The surface that the binder covers on the addiction module toxin RelE, from Alphaproteobacteria, is built from both helices and strands. The helical part comes from the N-terminal half of the chain, while the strand residues lie at its very beginning and toward its C-terminal end.

Target sequence: MHIRLSADAEADLEQLAEWLQPRSAQGLDRLLTAVFTTLAQLEGFPLLGREGRVEGTRELVVPRTSLIVIYTLPDAYHLDVERILDARQKYPPEEDGSLK

The binder is a nanobody (VHH) with the starting sequence: EVQLVESGGGVVQPGRSLRLSCAASGFTLSDYNMHWVRQAPGKGLEWIGNIKPGGTTLYNPSLKSLVTISRDDSTNTLYLQMNSLRAEDTAIYYCARFGGSPGDKYYDIYWGKGTLVTVSS

Backbone model:
Amino acid sequence: MHIRLSADAEADLEQLAEWLQPRSAQGLDRLLTAVFTTLAQLEGFPLLGREGRVEGTRELVVPRTSLIVIYTLPDAYHLDVERILDARQKYPPEEDGSLK
Amino acid sequence: EVQLVESGGGVVQPGRSLRLSCAASGFTLSDYNMHWVRQAPGKGLEWIGNIKPGGTTLYNPSLKSLVTISRDDSTNTLYLQMNSLRAEDTAIYYCARFGGSPGDKYYDIYWGKGTLVTVSS
């Protein structure tokens, strides 16, 4: 399974990392380590996540964090990461309707 | 064809320094957000740091005083400098390309083969 990051997911990860860098050394290490570990698991086991809140998406909680990886499976050999969000963030946006 | 090949690993004594290289081909390295990660025996992945297209770096705070990421655009090569090595730094070290190529909605993730560093007396 080949993983692709949306521009939004890359920005999500970058913003989380930048917020944590001056605030929590262990938090930053734990966040990025857990994210990379979770993406590596999805390469081998793309169905680890459950059916997501937005139709056509899947969601996987990043272990020992409050993060959720939101992804799609557009074909037999691609996995698209759409967002990497803190579970306390509003998702999906009510006004937007759905994540594409 | 995109390829990432790490090198420079080997057996080193504690307290020594080591510089790892990641030779990139099939793309211009400075156009992408590049990362170093490692995996110690029997453990999960650990993120080390990145370097953005503009040259800005971000490091795992636990490693920040011990590592430096740089690149040489003329040779299309990414580097990881590690200092004051300890036994717990024994791992396979990988470089990874994250980030976009122009014109694509999604960005492929590429991993290198890894290079083994063993810190042992």

Residues are numbered sequentially along each chain, not by an antibody scheme. Every structure and outcome described here is a computational prediction, and none has been measured. At each step, a script introduces one or two mutations into the current lead, the best design so far. The first lead is the starting nanobody, which cannot be placed on the target with confidence.

## Step 1: Phe98→Val

Phe98→Val, in the binder's third complementarity-determining region (CDR3), is predicted to be deleterious. Valine keeps the position hydrophobic but has much less reach than phenylalanine. Lost nonpolar surface may be the cause, although neither design has a reliable pose in which to check this.

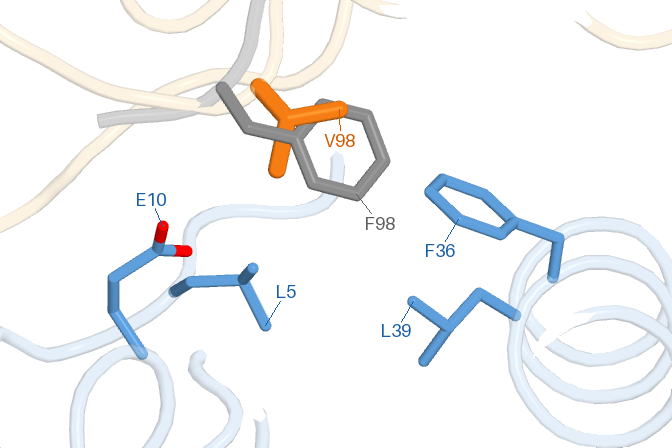
Phe98→Val, with the old side chain in gray, the new one in orange, and target residues Leu5, Glu10, Phe36 and Leu39 in blue. Dashes in these pictures mark polar contacts in a single prediction; only those that persist from model to model count as bonds in the text.

## Step 2: Leu58→Ile

With Leu58→Ile in CDR2, the design ranks lower than the current lead. The mutation preserves size and hydrophobicity while moving the side-chain branch closer to the backbone. The binder's placement remains uncertain, so contacts cannot explain the difference.

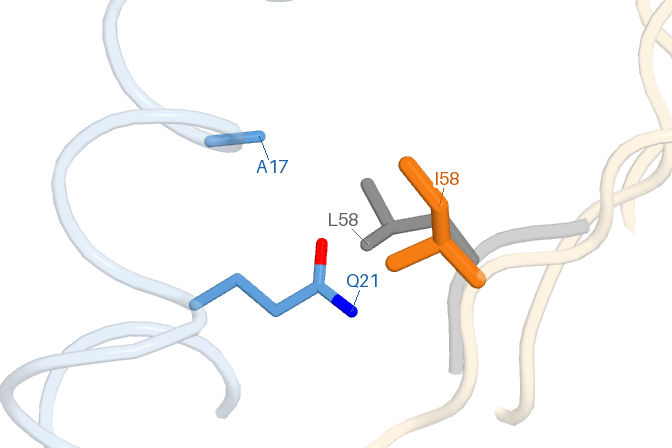
Leu58→Ile, shown with target residues Ala17 and Gln21.

## Step 3: Gly99→His and Asp108→Tyr

The CDR3 pair Gly99→His and Asp108→Tyr underperforms in silico. It introduces two rings at the expense of a flexible glycine and a negative charge. No dependable pose emerges, and the two effects cannot be separated.

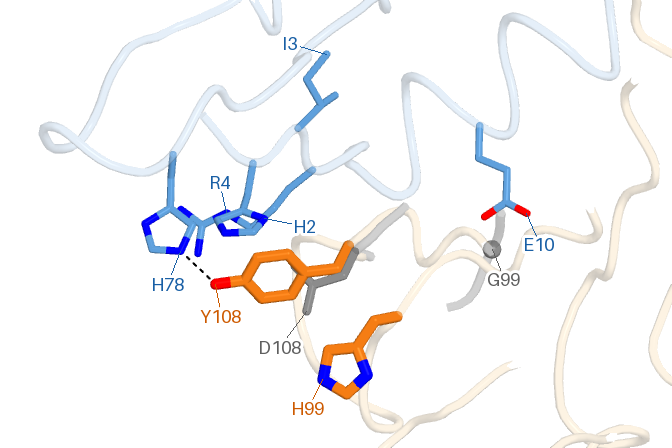
Gly99→His and Asp108→Tyr, with target residues His2, Ile3, Arg4, Glu10 and His78.

## Step 4: Phe98→Val and Ile109→Ser

Predicted binding is weaker when Phe98→Val is combined with Ile109→Ser. Both remove hydrophobic bulk from CDR3, and the complex stays poorly defined. Because the valine is already unfavorable alone, this step says little about the serine.

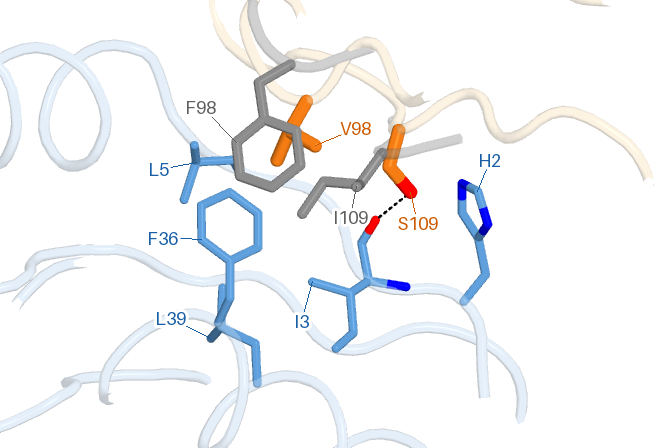
Phe98→Val and Ile109→Ser, with target residues His2, Ile3, Leu5, Phe36 and Leu39.

## Step 5: Tyr106→Glu

Tyr106→Glu lowers predicted affinity. A broad aromatic side chain in CDR3 gives way to a flexible acid. Without a trustworthy pose, it is unclear whether the missing ring or the added charge matters more.

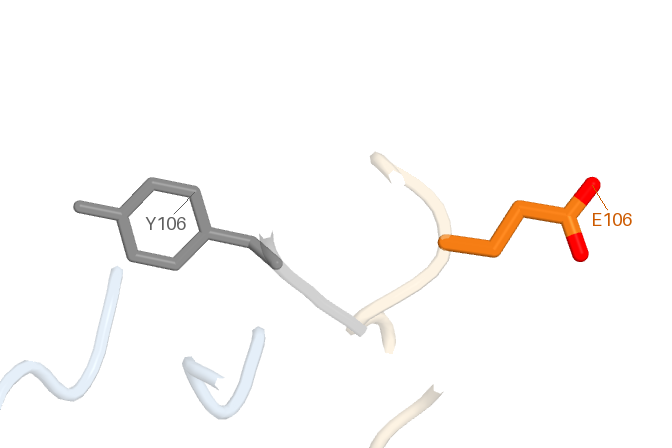
Tyr106→Glu, with the old binder superimposed on the new pose and no target residue near enough to draw.

## Step 6: Tyr59→Leu and Tyr106→Arg

Together, Tyr59→Leu in CDR2 and Tyr106→Arg in CDR3 are predicted to be deleterious. Neither charge at binder position 106 has now helped, which may reflect a preference for the ring. The accompanying mutation and the still unsettled pose make that inference tentative.

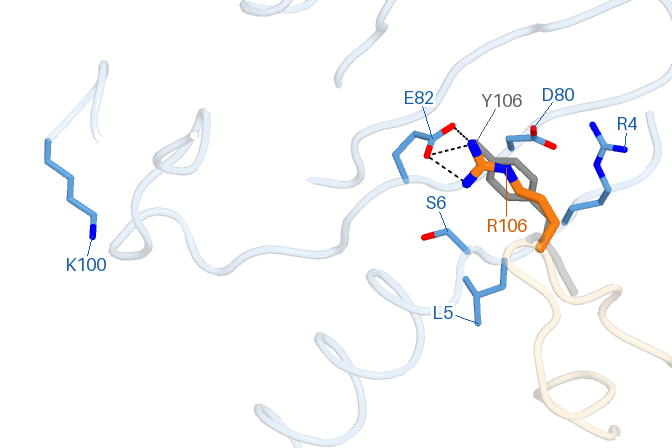
Tyr106→Arg, with target residues Arg4, Leu5, Ser6, Asp80, Glu82 and Lys100.

## Step 7: Leu58→Val and Lys105→Ala

The variant carrying Leu58→Val and Lys105→Ala ranks lower. The first mutation shortens a hydrophobic side chain in CDR2, and the second removes a positive charge from CDR3. There is no credible interface from which to assign the loss to either.

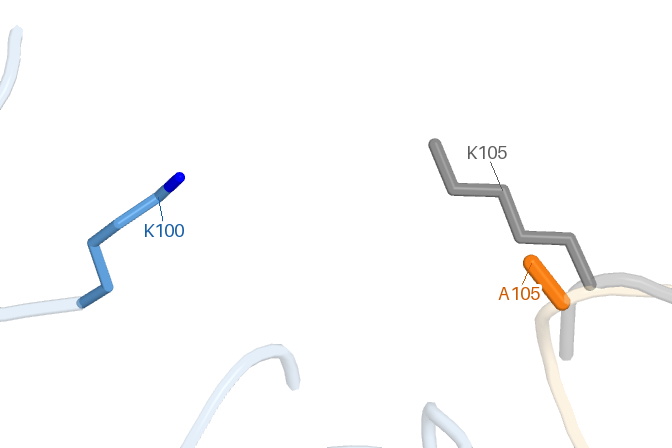
Lys105→Ala, shown with target residue Lys100.

## Step 8: Leu58→Tyr and Tyr106→Gln

Combining Leu58→Tyr with Tyr106→Gln weakens predicted binding. CDR2 gains an aromatic ring, while CDR3 exchanges one for a neutral amide. The binder again finds no well-defined position, leaving the structural cause open.

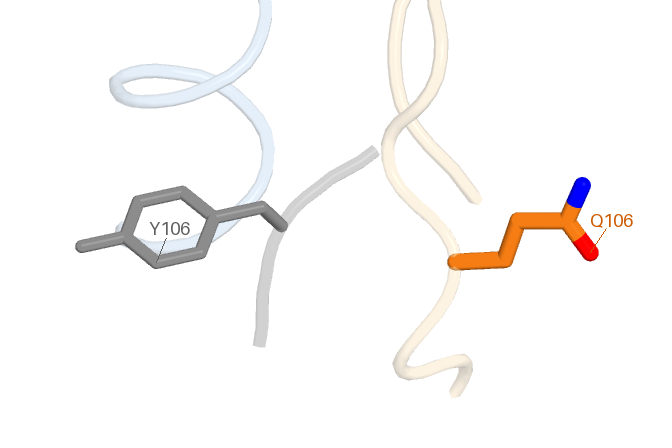
Tyr106→Gln, with the old binder overlaid on the new pose and no target residue within drawing range.

## Step 9: Tyr110→Ser

Tyr110→Ser, at the end of CDR3, underperforms in silico. Serine retains a hydroxyl but lacks the ring, so a loss of packing is plausible, though no reliable pose supports it. The starting sequence remains the current lead.

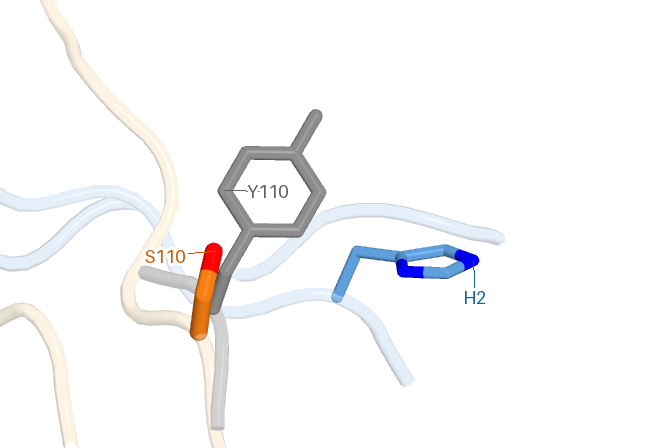
Tyr110→Ser, shown with target residue His2.

## Step 10: Thr56→Ser and Asp104→Lys

Thr56→Ser in CDR2 and Asp104→Lys in CDR3 are jointly predicted to be beneficial, and both are carried forward. The binder now adopts a pose confident enough to interpret. Yet its Ser56 makes no consistent contact with the target, and its Lys104 only grazes target Ala7.

Direct contacts therefore do not explain the gain. Reversing the charge at position 104 might suit a target surface bearing acids such as Glu10 and Glu14, or either mutation might alter the shape of its loop. Neither is tested alone.

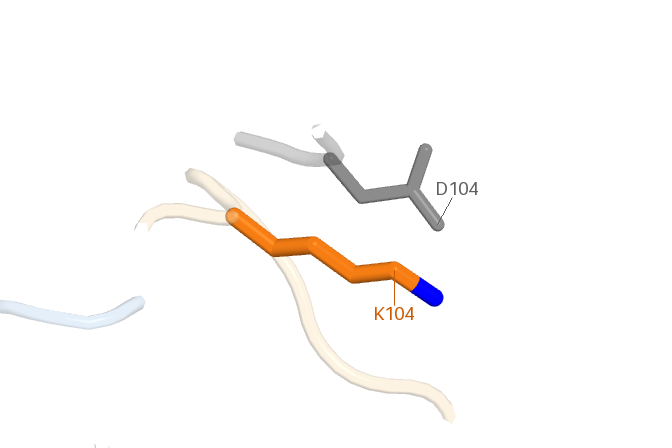
Asp104→Lys, with no target residue close enough to be shown.

## Step 11: Asn33→Ser and Tyr106→Asp

With Asn33→Ser in CDR1 and Tyr106→Asp in CDR3, predicted affinity is far lower. In the current lead, binder Asn33 hydrogen-bonds to target Glu10. Binder Tyr106 lies against target Arg4, Ser6, Asp80 and Glu82, and forms a hydrogen bond with Glu82.

The mutant can no longer be placed reliably. Aspartate would remove the ring's packing surface and bring a negative charge close to two target acids, while serine may be too short to reach Glu10. Either change could contribute to the large drop.

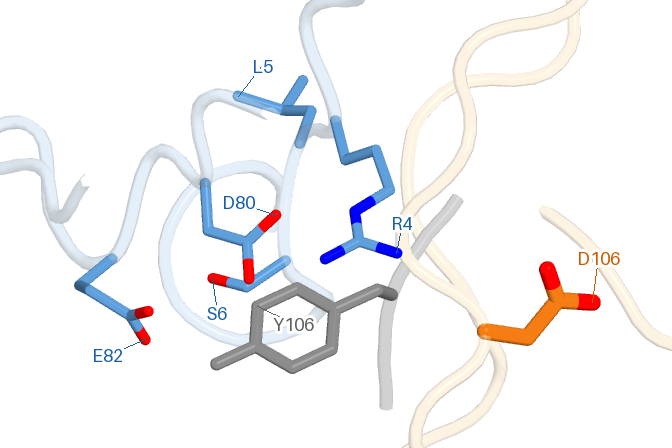
Tyr106→Asp, with target residues Arg4, Leu5, Ser6, Asp80 and Glu82.

## Step 12: Tyr107→Asn

Tyr107→Asn in CDR3 outperforms the current lead in silico and is retained. The tyrosine's packing against target Ala7 disappears, but the main-chain hydrogen bond between this position and target Leu5 persists.

Other contacts shift as well. The backbone of binder Gly100 gains a hydrogen bond to target Glu10, binder Asn33 loses its bond to that residue, and binder Ile109 comes to rest against target Ile3. The smaller side chain may let CDR3 settle more favorably along the target strand, outweighing the contact it gives up.

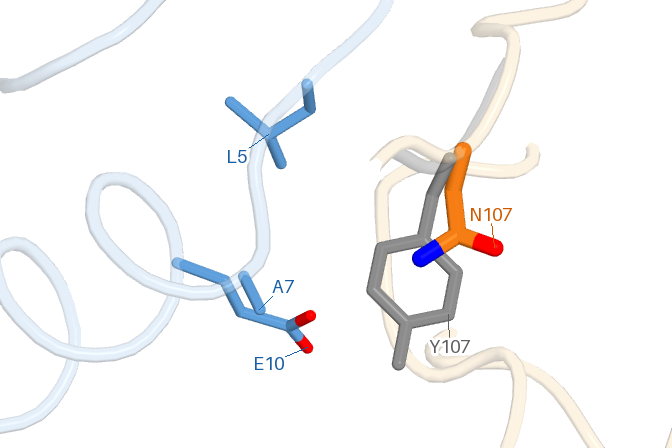
Tyr107→Asn, with target residues Leu5, Ala7 and Glu10.

## Step 13: Phe98→Glu and Asn107→Phe

The CDR3 combination of Phe98→Glu and Asn107→Phe is predicted to be strongly deleterious. In the current lead, binder Phe98 sits against a hydrophobic patch formed by target Leu5, Leu13, Phe36 and Leu39, and binder Asn107 pairs with the backbone of Leu5. The mutant has no dependable pose.

Burying a carboxylate in that patch would strip it of water without supplying a polar partner, a likely source of the penalty. Returning a ring to position 107 may add to it.

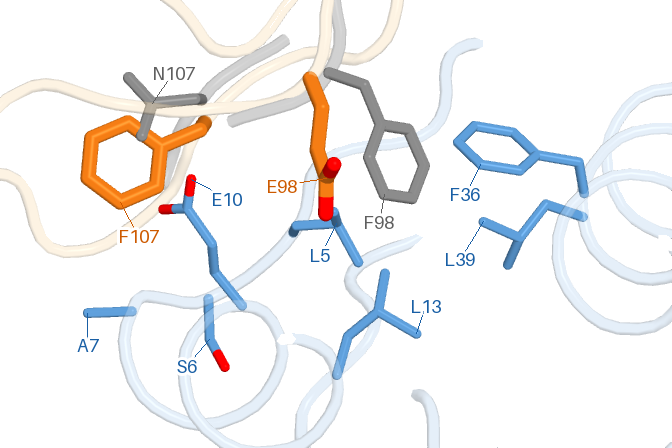
Phe98→Glu and Asn107→Phe, with target residues including Leu5, Ala7, Leu13, Phe36 and Leu39.

## Step 14: Lys105→Asp and Asn107→Tyr

Lys105→Asp, paired with the reversion Asn107→Tyr, ranks lower. Both CDR3 positions keep their main-chain hydrogen bonds, 105 with target Ala7 and 107 with target Leu5, and the tyrosine again leans on Ala7. Undoing step 12 could be enough to account for the decline, so the effect of the charge reversal is unresolved.

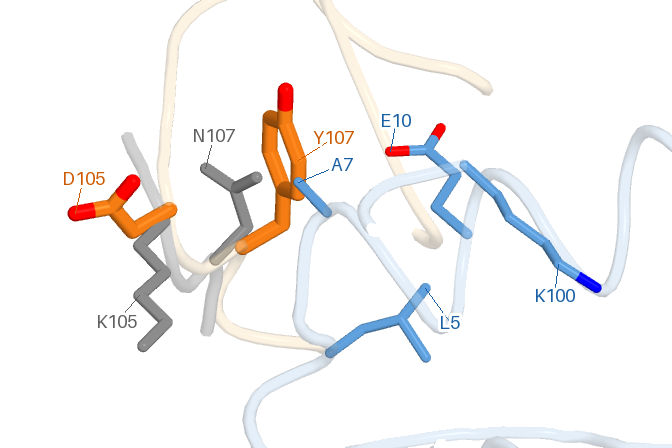
Lys105→Asp and Asn107→Tyr, with target residues Leu5, Ala7, Glu10 and Lys100.

## Step 15: Gly100→Ser and Asn107→Tyr

Predicted binding is weaker with Gly100→Ser and Asn107→Tyr in CDR3. Binder Gly100 bonds through its backbone to target Glu10, whereas Ser100 has no stable contact with the target. Binder Tyr107 keeps the bond to target Leu5 and regains its contact with Ala7.

Serine might disfavor a backbone shape open to glycine. However, the Glu10 bond first appears when Tyr107 is replaced, so the reversion alone could explain its loss.

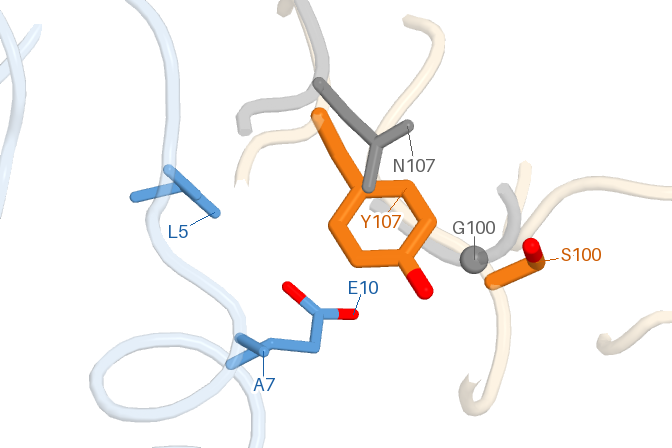
Gly100→Ser and Asn107→Tyr, with target residues Leu5, Ala7 and Glu10.

## Step 16: Lys52→Arg

Lys52→Arg in CDR2 gives a lower predicted affinity. The lysine forms a salt bridge with Glu14 on a target helix, while the arginine makes only marginal contact with it. Since the charge is unchanged, geometry is the likely cause: the broad, flat guanidinium group may not fit where lysine's compact amino group does.

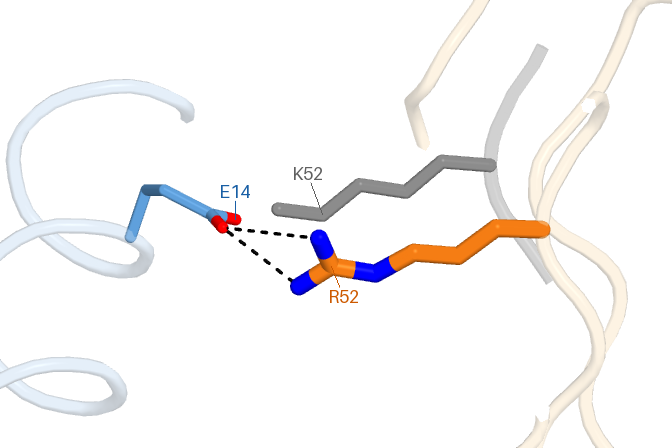
Lys52→Arg, shown with target residue Glu14.

## Step 17: Phe98→Asn

The Phe98→Asn variant ranks far lower than the current lead. The ring that contacts target Leu5, Leu13, Phe36 and Leu39 is replaced by a small polar amide, and confidence in the pose is lost. This mutation isolates position 98 and suggests that even an uncharged polar group is a poor match for the hydrophobic patch.

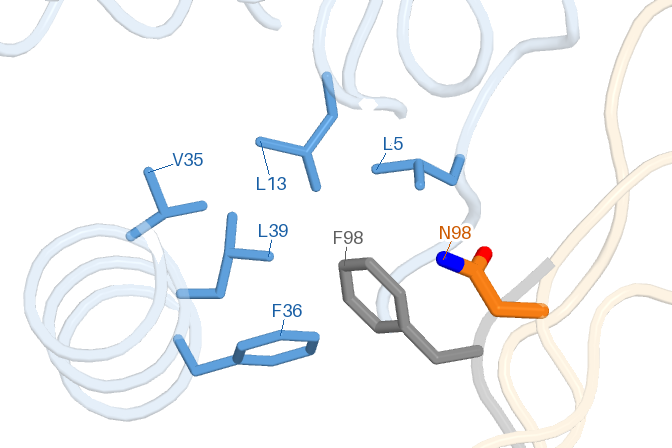
Phe98→Asn, with target residues Leu5, Leu13, Val35, Phe36 and Leu39.

## Step 18: Phe98→Leu and Ile109→Thr

Predicted binding is stronger with Phe98→Leu and Ile109→Thr, and both CDR3 mutations are kept. Binder Leu98 no longer reaches target Leu13 but still packs against Leu5, Phe36 and Leu39. Binder Thr109 preserves the main-chain pairing and packing with target Ile3. It gives up isoleucine's contact with target Leu5 and adds a hydrogen bond to the Ile3 backbone.

Threonine is β-branched like isoleucine, which suits an extended strand, and its hydroxyl can engage an exposed backbone. Leucine appears to supply enough hydrophobic reach where valine may not. The gain belongs to the pair, as neither mutation is tested separately.

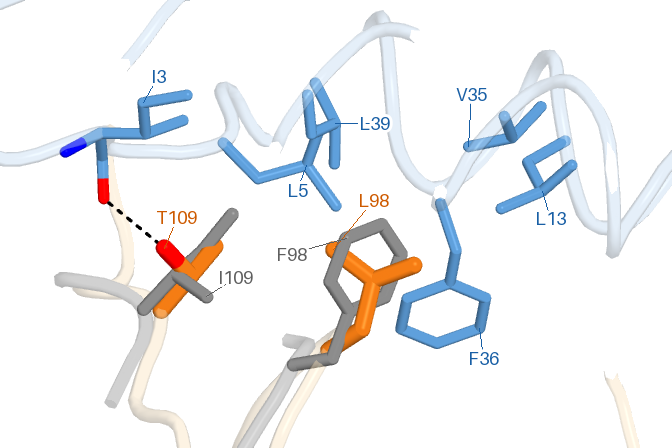
Phe98→Leu and Ile109→Thr, with target residues Ile3, Leu5, Leu13, Val35, Phe36 and Leu39.

## The resulting design

The best design overall carries Thr56→Ser, Phe98→Leu, Asp104→Lys, Tyr107→Asn and Ile109→Thr. It ranks far higher than the starting nanobody, and its interface is predicted with moderate confidence.

Final sequence: EVQLVESGGGVVQPGRSLRLSCAASGFTLSDYNMHWVRQAPGKGLEWIGNIKPGGSTLYNPSLKSLVTISRDDSTNTLYLQMNSLRAEDTAIYYCARLGGSPGKKYNDTYWGKGTLVTVSS

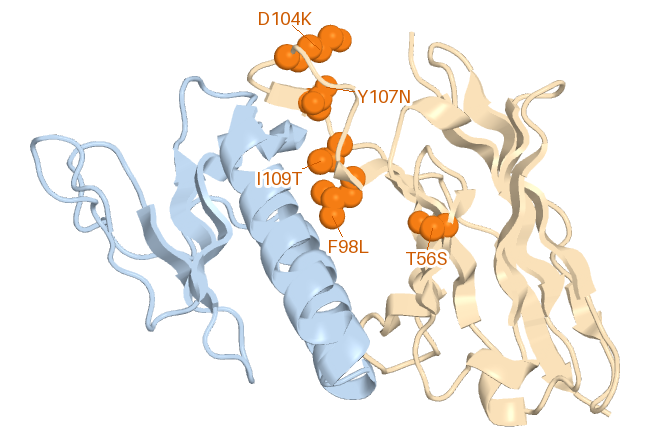
The whole final complex, with the target in pale blue, the binder in pale orange and the side chains that differ from the start as orange spheres.

## What the target asks of a binder

The predictions favor a CDR3 that runs along the target's N-terminal strand, with binder positions 105, 107 and 109 making main-chain hydrogen bonds to target Ala7, Leu5 and Ile3, respectively. Asparagine is preferred to tyrosine at 107, and in the final model it also bonds to target Glu10, as does the backbone of binder Gly100. Threonine suits 109, and tyrosine at 106 covers the polar surface around target Arg4 and Glu82.

They also favor a sizeable hydrophobic side chain, leucine or phenylalanine, at binder position 98, facing target Leu5, Phe36 and Leu39. Binder His35 and the framework residues Val37, Leu45, Trp47 and Trp111 also surround Phe36 in the model, although none is varied. In CDR2, lysine is preferred at 52 for its salt bridge to target Glu14, and leucine at 58, where it meets target Gln21 and Leu28. Binder Ser56 and Lys104 are favored as a pair, for reasons the contacts leave unclear.

The predictions argue most strongly against a polar or charged residue at 98, and they also disfavor valine there. Other changes to avoid are arginine at 52, a ring at 107, and loss of the tyrosine at 106 or of the one at 110, which lies against target His2.